The target was an AFP-like domain-containing protein from Bacteroidales.

Target sequence: MVFHAVTMYPVPNDLVNLRVLTTLKNELGTLVGYSSHDKGVVIPAAAVALGACVIEKHFTIDRTMIGPDHIASVEPRGMELTKRYSSVVWQSLGSAERELNENEKAARIKYGVSVTSKRNIPAGKIIEEDDIMVKCPGGGISPVKYWDLFGKKATKDIAVDKTIYDGDIA

Starting nanobody, numbered sequentially along the chain: QLQLVESGGGLVQAGGSMRLSCAASGFIEYMLLGWHRQAPGKQRELVAKILEEDTTYDDSVKGRFTISRDNTKNTVYLQMNSLKVEDTAVYYCAALELEGGRLFQYWGQGTQVTVSS

Predicted structure:
Amino acid sequence: MVFHAVTMYPVPNDLVNLRVLTTLKNELGTLVGYSSHDKGVVIPAAAVALGACVIEKHFTIDRTMIGPDHIASVEPRGMELTKRYSSVVWQSLGSAERELNENEKAARIKYGVSVTSKRNIPAGKIIEEDDIMVKCPGGGISPVKYWDLFGKKATKDIAVDKTIYDGDIA
Amino acid sequence: QLQLVESGGGLVQAGGSMRLSCAASGFIEYMLLGWHRQAPGKQRELVAKILEEDTTYDDSVKGRFTISRDNTKNTVYLQMNSLKVEDTAVYYCAALELEGGRLFQYWGQGTQVTVSS
């Protein structure tokens, strides 16, 4: 996981550069987080919408002097709202996207991924469950045929982590 | 973890009919669902599968077996007609789903179907 942070306390809004989250996610292909040094509650929620899966806030108050009830009563209104709004945005992103597109769920099985080699598969080897997995992108053998593949043979040597196509198994 | 429980198996005479049911503990509407069977001394084989409205059957059962589902009951069915002694096997319900780009597979414990001549 990689975090976007600006080491200014507080950071001015025009120096936050939230678009760095998109760059990190696209270029590194990993989970991204946002370390919030900004004022207010809007920017952390926007970071979640741009793909941040963790919002980090710095807190320096001595916990031995502040119990759970005192933490709730002393925690700034903005920090409470940040936690609430980030959670709401997170729930809305995952839940809404996954639930609204029934055809997308079936289409992902049909077209969105391909059967992929999990290890080297020599020509003539009978395909076993440990030989294969599924990965993006689509265009190879669909998981719709996953059960159909067991007992069939590789028609050529297949290196590890390779998309498997109809002619590769018979 | 999704659980699948088969029922409806038993003894039937050749030419008879039988309906297998597979009750799921969770939502199965968008999964690839299937029935497999394993005869004594043989490998488990795919019998029928369904994704949405699309069904596929092994050639040995086409025209005799029908896979269906009831999404309101989270149940998958296999209607077996014109049964043959060769259909004797343990029948397994299976489901595949894609979650987070990964394949998850679930299997029932199986139900015995015995076809007597």

Every structure and effect on binding reported here was computed rather than measured.

## Variant 1: Leu32→Trp

Following Leu32→Trp in CDR1, the complex was predicted to be far less stable than that of the starting design, which remained the reference. Leu32 had rested against target Val144 and Trp147. The variant could not be reliably placed, possibly because an indole was too large for this space.

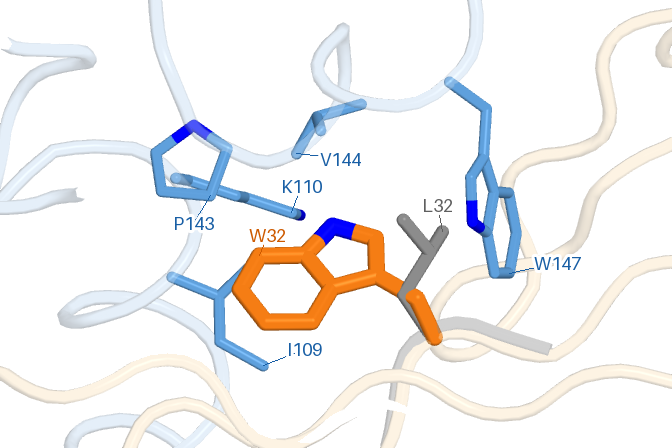
Leu32→Trp is overlaid on the earlier pose near target Val144 and Trp147, with the old side chain gray, the new one orange and target residues blue. The close-ups each come from a single predicted structure, whose polar contacts are dashed; the description keeps to bonds found in a majority of the models.

## Variant 2: Ala95→Trp and Leu103→Ile

After Ala95→Trp and Leu103→Ile in CDR3, predicted binding deteriorated sharply. Ala95 had only grazed target Trp147, whereas Leu103 had packed against target Val134 and Tyr146. No dependable arrangement of the complex emerged, and either the added bulk or the altered branching could have been responsible.

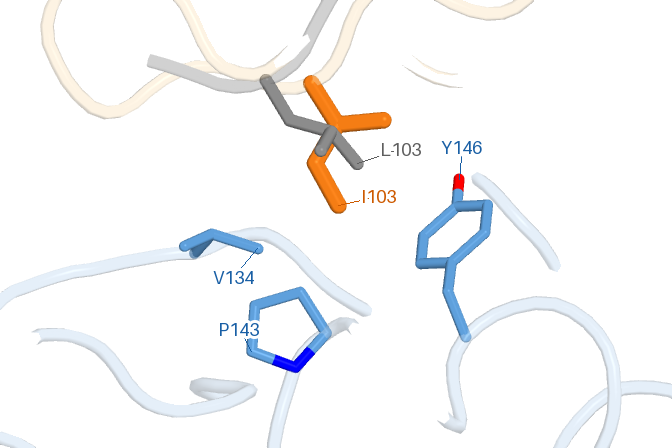
Leu103→Ile is shown with target Val134, Pro143 and Tyr146.

## Variant 3: Leu33→Gln and Leu51→Tyr

The variant carrying Leu33→Gln in CDR1 and Leu51→Tyr in CDR2 was impaired in modelled binding. Position 33 stayed peripheral. Tyr51 kept the leucine's contacts with target Ile109 and Lys110, reached Val144 and hydrogen-bonded to the Ala106 backbone. However, binder Asp54 lost its salt bridge to target Lys110, and binder Leu98 exchanged target Arg108 for Val134. These changes, or a polar residue at position 33, may have outweighed the gains.

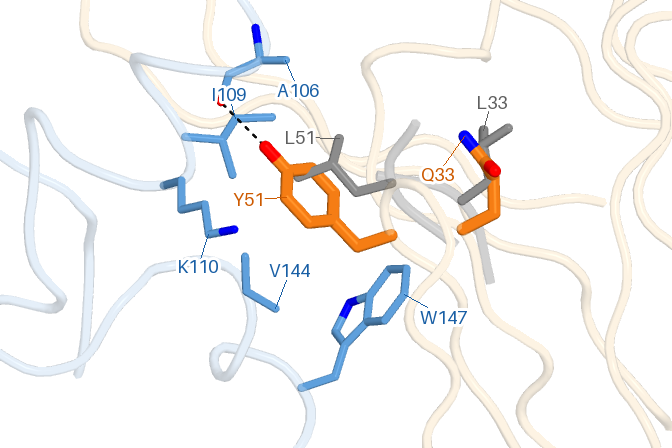
Leu51→Tyr and Leu33→Gln are shown with target Ala106, Ile109, Lys110, Val144 and Trp147.

## Variant 4: Ala95→Tyr

In the presence of Ala95→Tyr, computed binding appeared diminished. Like alanine, the tyrosine scarcely met target Trp147. Binder Leu46 and Leu51 gained target Asp148 and Val144, respectively, but binder Leu32, Leu51 and Glu52 lost target Trp147, Ile109 and Ala106. The ring thus seemed to disturb packing elsewhere while contributing little itself.

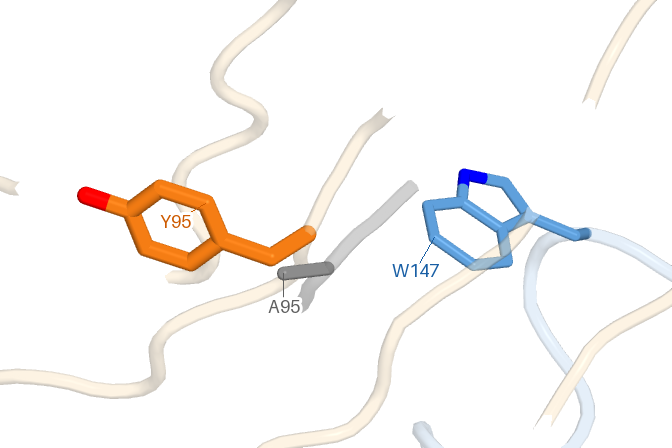
Ala95→Tyr is shown with target Trp147.

## Variant 5: Glu52→Tyr

Predicted affinity following Glu52→Tyr in CDR2 turned out lower. The glutamate had touched target Ala106 and formed a salt bridge with Lys110, whereas the tyrosine lay against target Leu100 and Lys105 in a shifted pose. Binder Leu51 and Asp54 also parted from target Lys110, and binder Tyr30 from target Glu102. The carboxylate had probably helped to anchor CDR2 at Lys110.

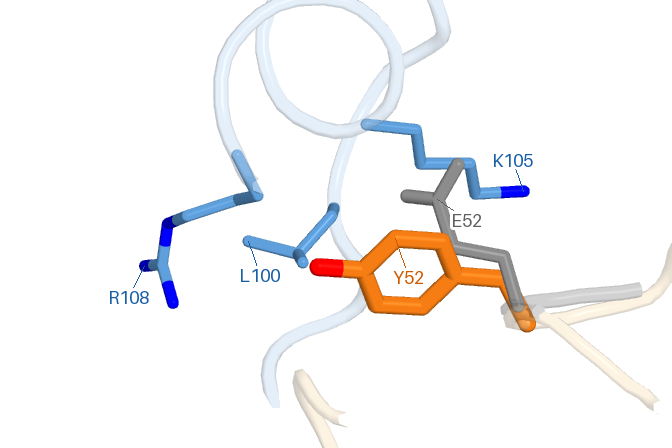
Glu52→Tyr is shown near target Leu100, Lys105 and Arg108, with the old binder overlaid on the new pose.

## Variant 6: Arg102→Glu and Gln105→Asn

Set against the reference, the CDR3 variant with Arg102→Glu and Gln105→Asn was inferior in predicted binding. Neither residue at binder position 102 engaged the target consistently. Asn105 preserved the glutamine's hydrogen bonds to target Glu129 and Trp147 and added packing against Tyr146, so the contacts did not explain the decline.

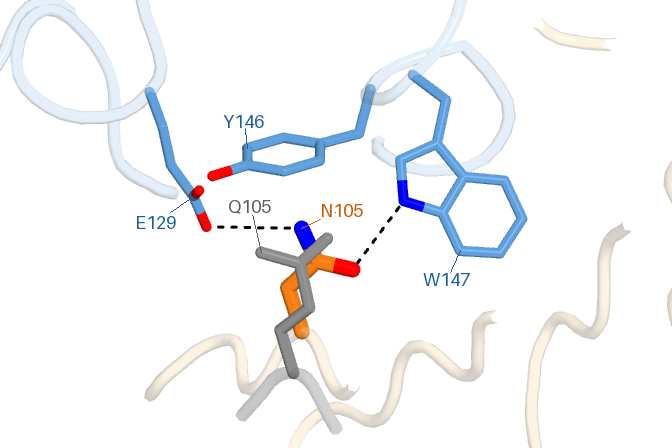
Gln105→Asn is shown with target Glu129, Tyr146 and Trp147.

## Variant 7: Leu98→Ile and Gln105→Tyr

Following Leu98→Ile and Gln105→Tyr in CDR3, the modelled complex was less stable. Ile98 retained target Ile109 and Val113 but traded Arg108 for Pro143. Tyr105 lay against target Glu129 and still hydrogen-bonded to it, but the bond to Trp147 was gone. That loss was a plausible cause, although the two mutations were not tested separately.

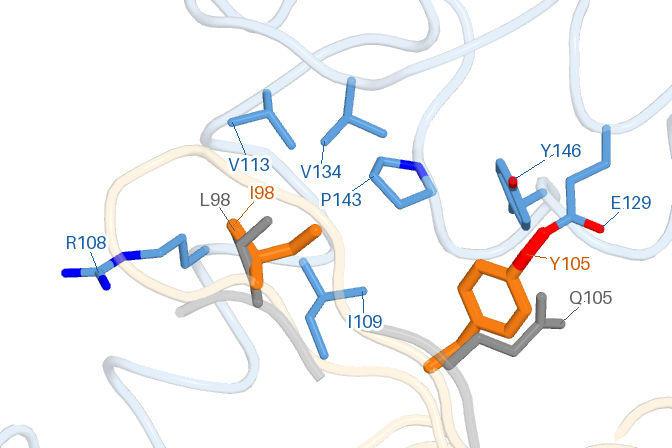
Leu98→Ile and Gln105→Tyr are shown with target Arg108, Ile109, Val113, Glu129 and Pro143.

## Variant 8: Tyr30→Gly

After Tyr30→Gly in CDR1, predicted binding improved, and this variant became the reference. The tyrosine had leaned on target Glu102 and Lys105, which glycine merely brushed. In exchange, binder Leu51 reached target Ala106, and framework Asn71 hydrogen-bonded to target Glu102. Removing the ring may have let the binder settle more closely against this helix.

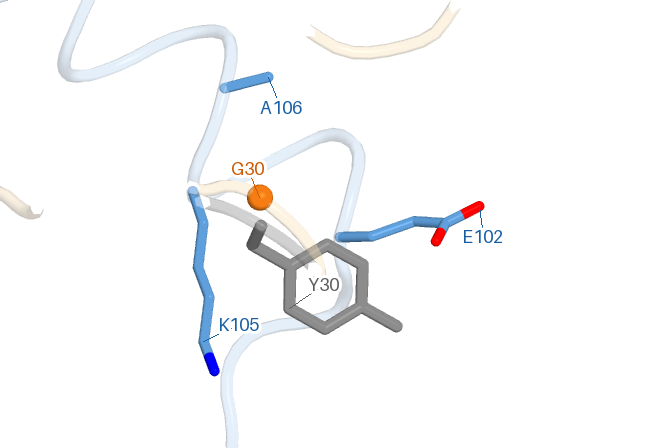
Tyr30→Gly is shown with target Glu102, Lys105 and Ala106.

## Variant 9: Gly30→Asn and Gln105→His

The variant with Gly30→Asn and Gln105→His was severely impaired in computed binding. His105 kept the hydrogen bonds to target Glu129 and Trp147 and packed against the latter. Asn30 pressed on target Glu102 and Lys105, as tyrosine had, and binder Asn71 lost its bond to Glu102. This was consistent with a side chain at position 30 obstructing the fit, though the histidine may have contributed.

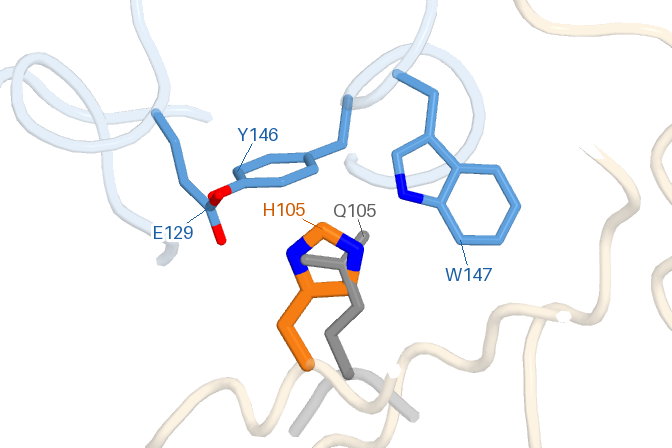
Gln105→His is shown with target Glu129, Tyr146 and Trp147.

## Variant 10: Leu32→Met

With Leu32→Met present, predicted binding appeared greatly diminished. Methionine met the same target residues as leucine, Val144 and Trp147, but the CDR2 contacts changed. Binder Leu51 left target Ala106 and Lys110 for Val144, and binder Glu52 lost its salt bridge to Lys110. Together with the tryptophan result, this suggested that the site required leucine's compact shape as well as its hydrophobicity.

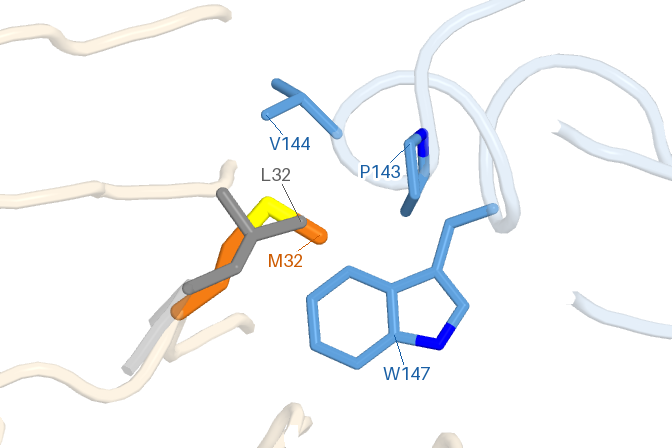
Leu32→Met is shown with target Pro143, Val144 and Trp147.

## Variant 11: Leu33→Phe

Computed affinity following Leu33→Phe was essentially unchanged, and the reference was retained. Both side chains made only glancing contact with target Trp147, which may explain the tolerance. Binder Lys49 ceased to pack against that tryptophan, at no evident net cost.

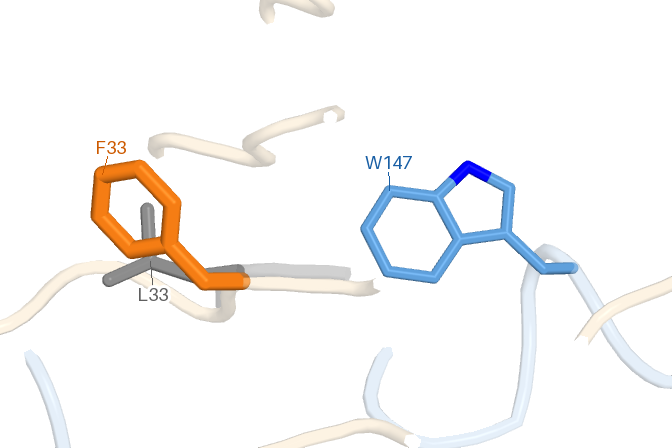
Leu33→Phe is shown with target Trp147.

## Variant 12: Leu103→Gly and Gln105→Arg

Compared with the reference, the variant with Leu103→Gly and Gln105→Arg was far inferior in modelled binding. Gly103 replaced the leucine's packing against target Val134 and Tyr146 with a hydrogen bond between its own backbone and that of Val134. Arg105 formed a salt bridge with target Glu129 and a hydrogen bond to Tyr146, but lost Trp147 and approached the similarly charged Lys118.

The pose shifted, giving binder Leu96 and Leu98 new contacts while drawing Leu51 off target Ala106 and Ile109. The added polar bonds apparently could not offset the lost packing and possible repulsion.

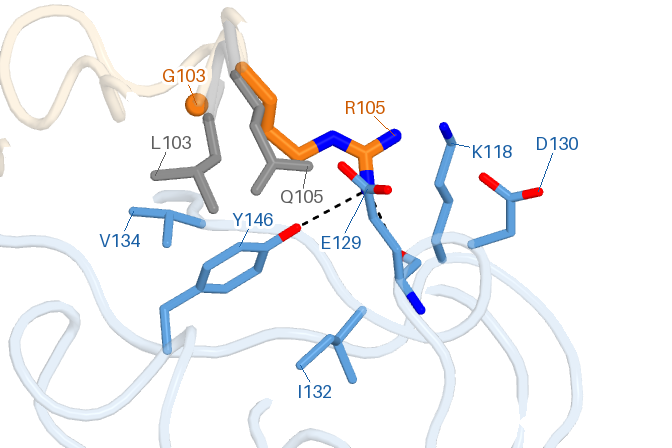
Gln105→Arg and Leu103→Gly are shown near target Lys118, Glu129, Val134 and Tyr146, with the old binder overlaid on the new pose.

## Variant 13: Glu29→Asp and Gly101→Asn

Following Glu29→Asp in CDR1 and Gly101→Asn in CDR3, the complex was predicted to be more stable, and both mutations entered the reference. Like the glutamate, Asp29 sat against the negatively charged target Glu102, but it also formed a salt bridge with target Arg98, against which binder Phe27 now packed. Gly101 had skimmed target Val134, and Asn101 added only faint contact with Val113 and Cys136. The new charge pair offered the likelier explanation, although neither mutation was isolated.

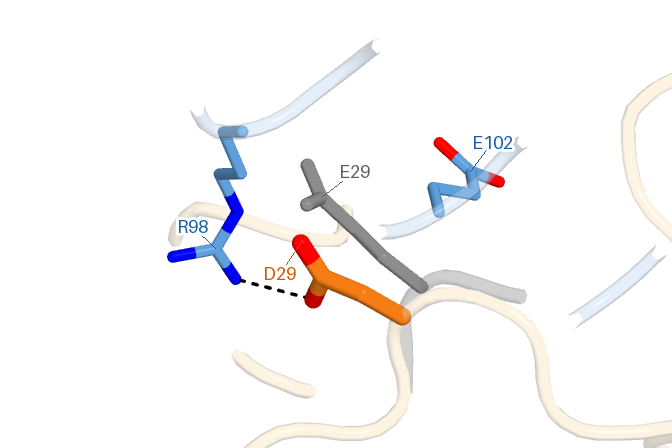
Glu29→Asp is shown with target Arg98 and Glu102.

## Variant 14: Gly34→Ser and Leu98→Asp

After Gly34→Ser in CDR1 and Leu98→Asp in CDR3, computed binding deteriorated severely. Gly34 had lain at the margin of target Trp147, while Leu98 had covered target Arg108, Ile109 and Val113. The variant yielded no trustworthy binding geometry. Burying a carboxylate against largely nonpolar side chains would probably be costly, even beside an arginine, and the serine may also have caused crowding.

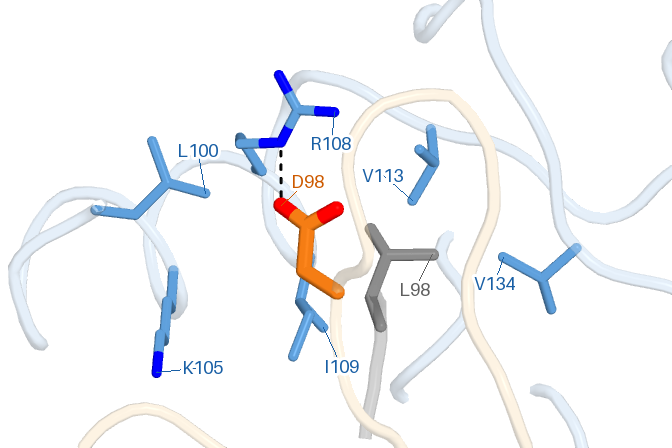
Leu98→Asp is shown with target Arg108, Ile109, Val113 and Val134.

## Variant 15: Thr56→Phe and Leu98→Val

The variant with Thr56→Phe in CDR2 and Leu98→Val in CDR3 showed improved predicted binding and became the reference. Thr56 had made no lasting contact, and Phe56 only grazed target Val144. Val98 kept target Arg108, Ile109 and Val113 while adding Pro143. Nearby, binder Glu97 gained a salt bridge with target Lys105, and binder Asn101 packed against target Lys135 and hydrogen-bonded to the Cys136 backbone. The shorter valine may have seated CDR3 more closely, but its effect could not be separated from that of the phenylalanine.

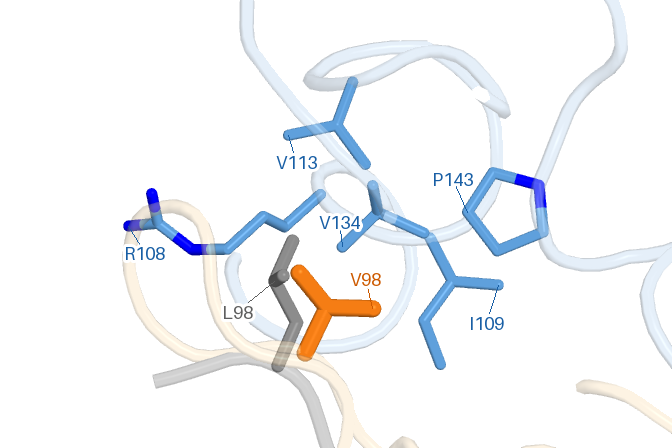
Leu98→Val is shown with target Arg108, Ile109, Val113 and Pro143.

## The resulting design and the target's preferences

The best design combined Glu29→Asp, Tyr30→Gly, Thr56→Phe, Leu98→Val and Gly101→Asn. It was predicted to bind far better than the starting nanobody, through a confidently modelled interface.

Final sequence: QLQLVESGGGLVQAGGSMRLSCAASGFIDGMLLGWHRQAPGKQRELVAKILEEDTFYDDSVKGRFTISRDNTKNTVYLQMNSLKVEDTAVYYCAALEVEGNRLFQYWGQGTQVTVSS

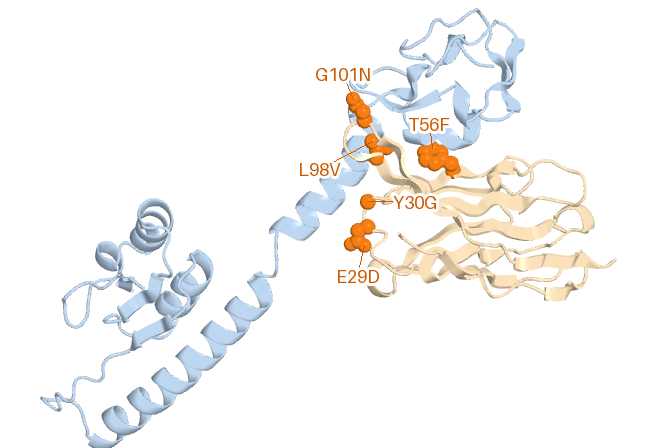
The final complex is shown with the target pale blue, the binder pale orange and the side chains that differ from the start as orange spheres.

The predictions favored a closely fitted, largely nonpolar surface around target Val144, Tyr146 and Trp147, supplied by binder Leu32, His36, Leu46, Ala94, Leu96 and Leu103. Aliphatic side chains at binder positions 51 and 98 extended this surface over target Ile109. Complementary charges surrounded it, with binder Glu52 and Asp54 pairing with target Lys110, binder Asp29 with target Arg98, binder Glu97 with target Lys105, and binder Lys49 with target Asp148. The amides of binder Asn71, Asn101 and Gln105 added hydrogen bonds, and glycine was preferred at position 30.

The predictions disfavored longer or bulkier residues at binder position 32, aromatic rings at 95 and loss of the acid at 52. Aspartate at 98 and replacements of Leu103 or Gln105 also fared poorly, although they were examined only in double mutants. Overall, the favored side chains were those that left the existing packing and the salt bridges to target Lys110 largely intact, since new contacts gained at their expense did not improve predicted binding.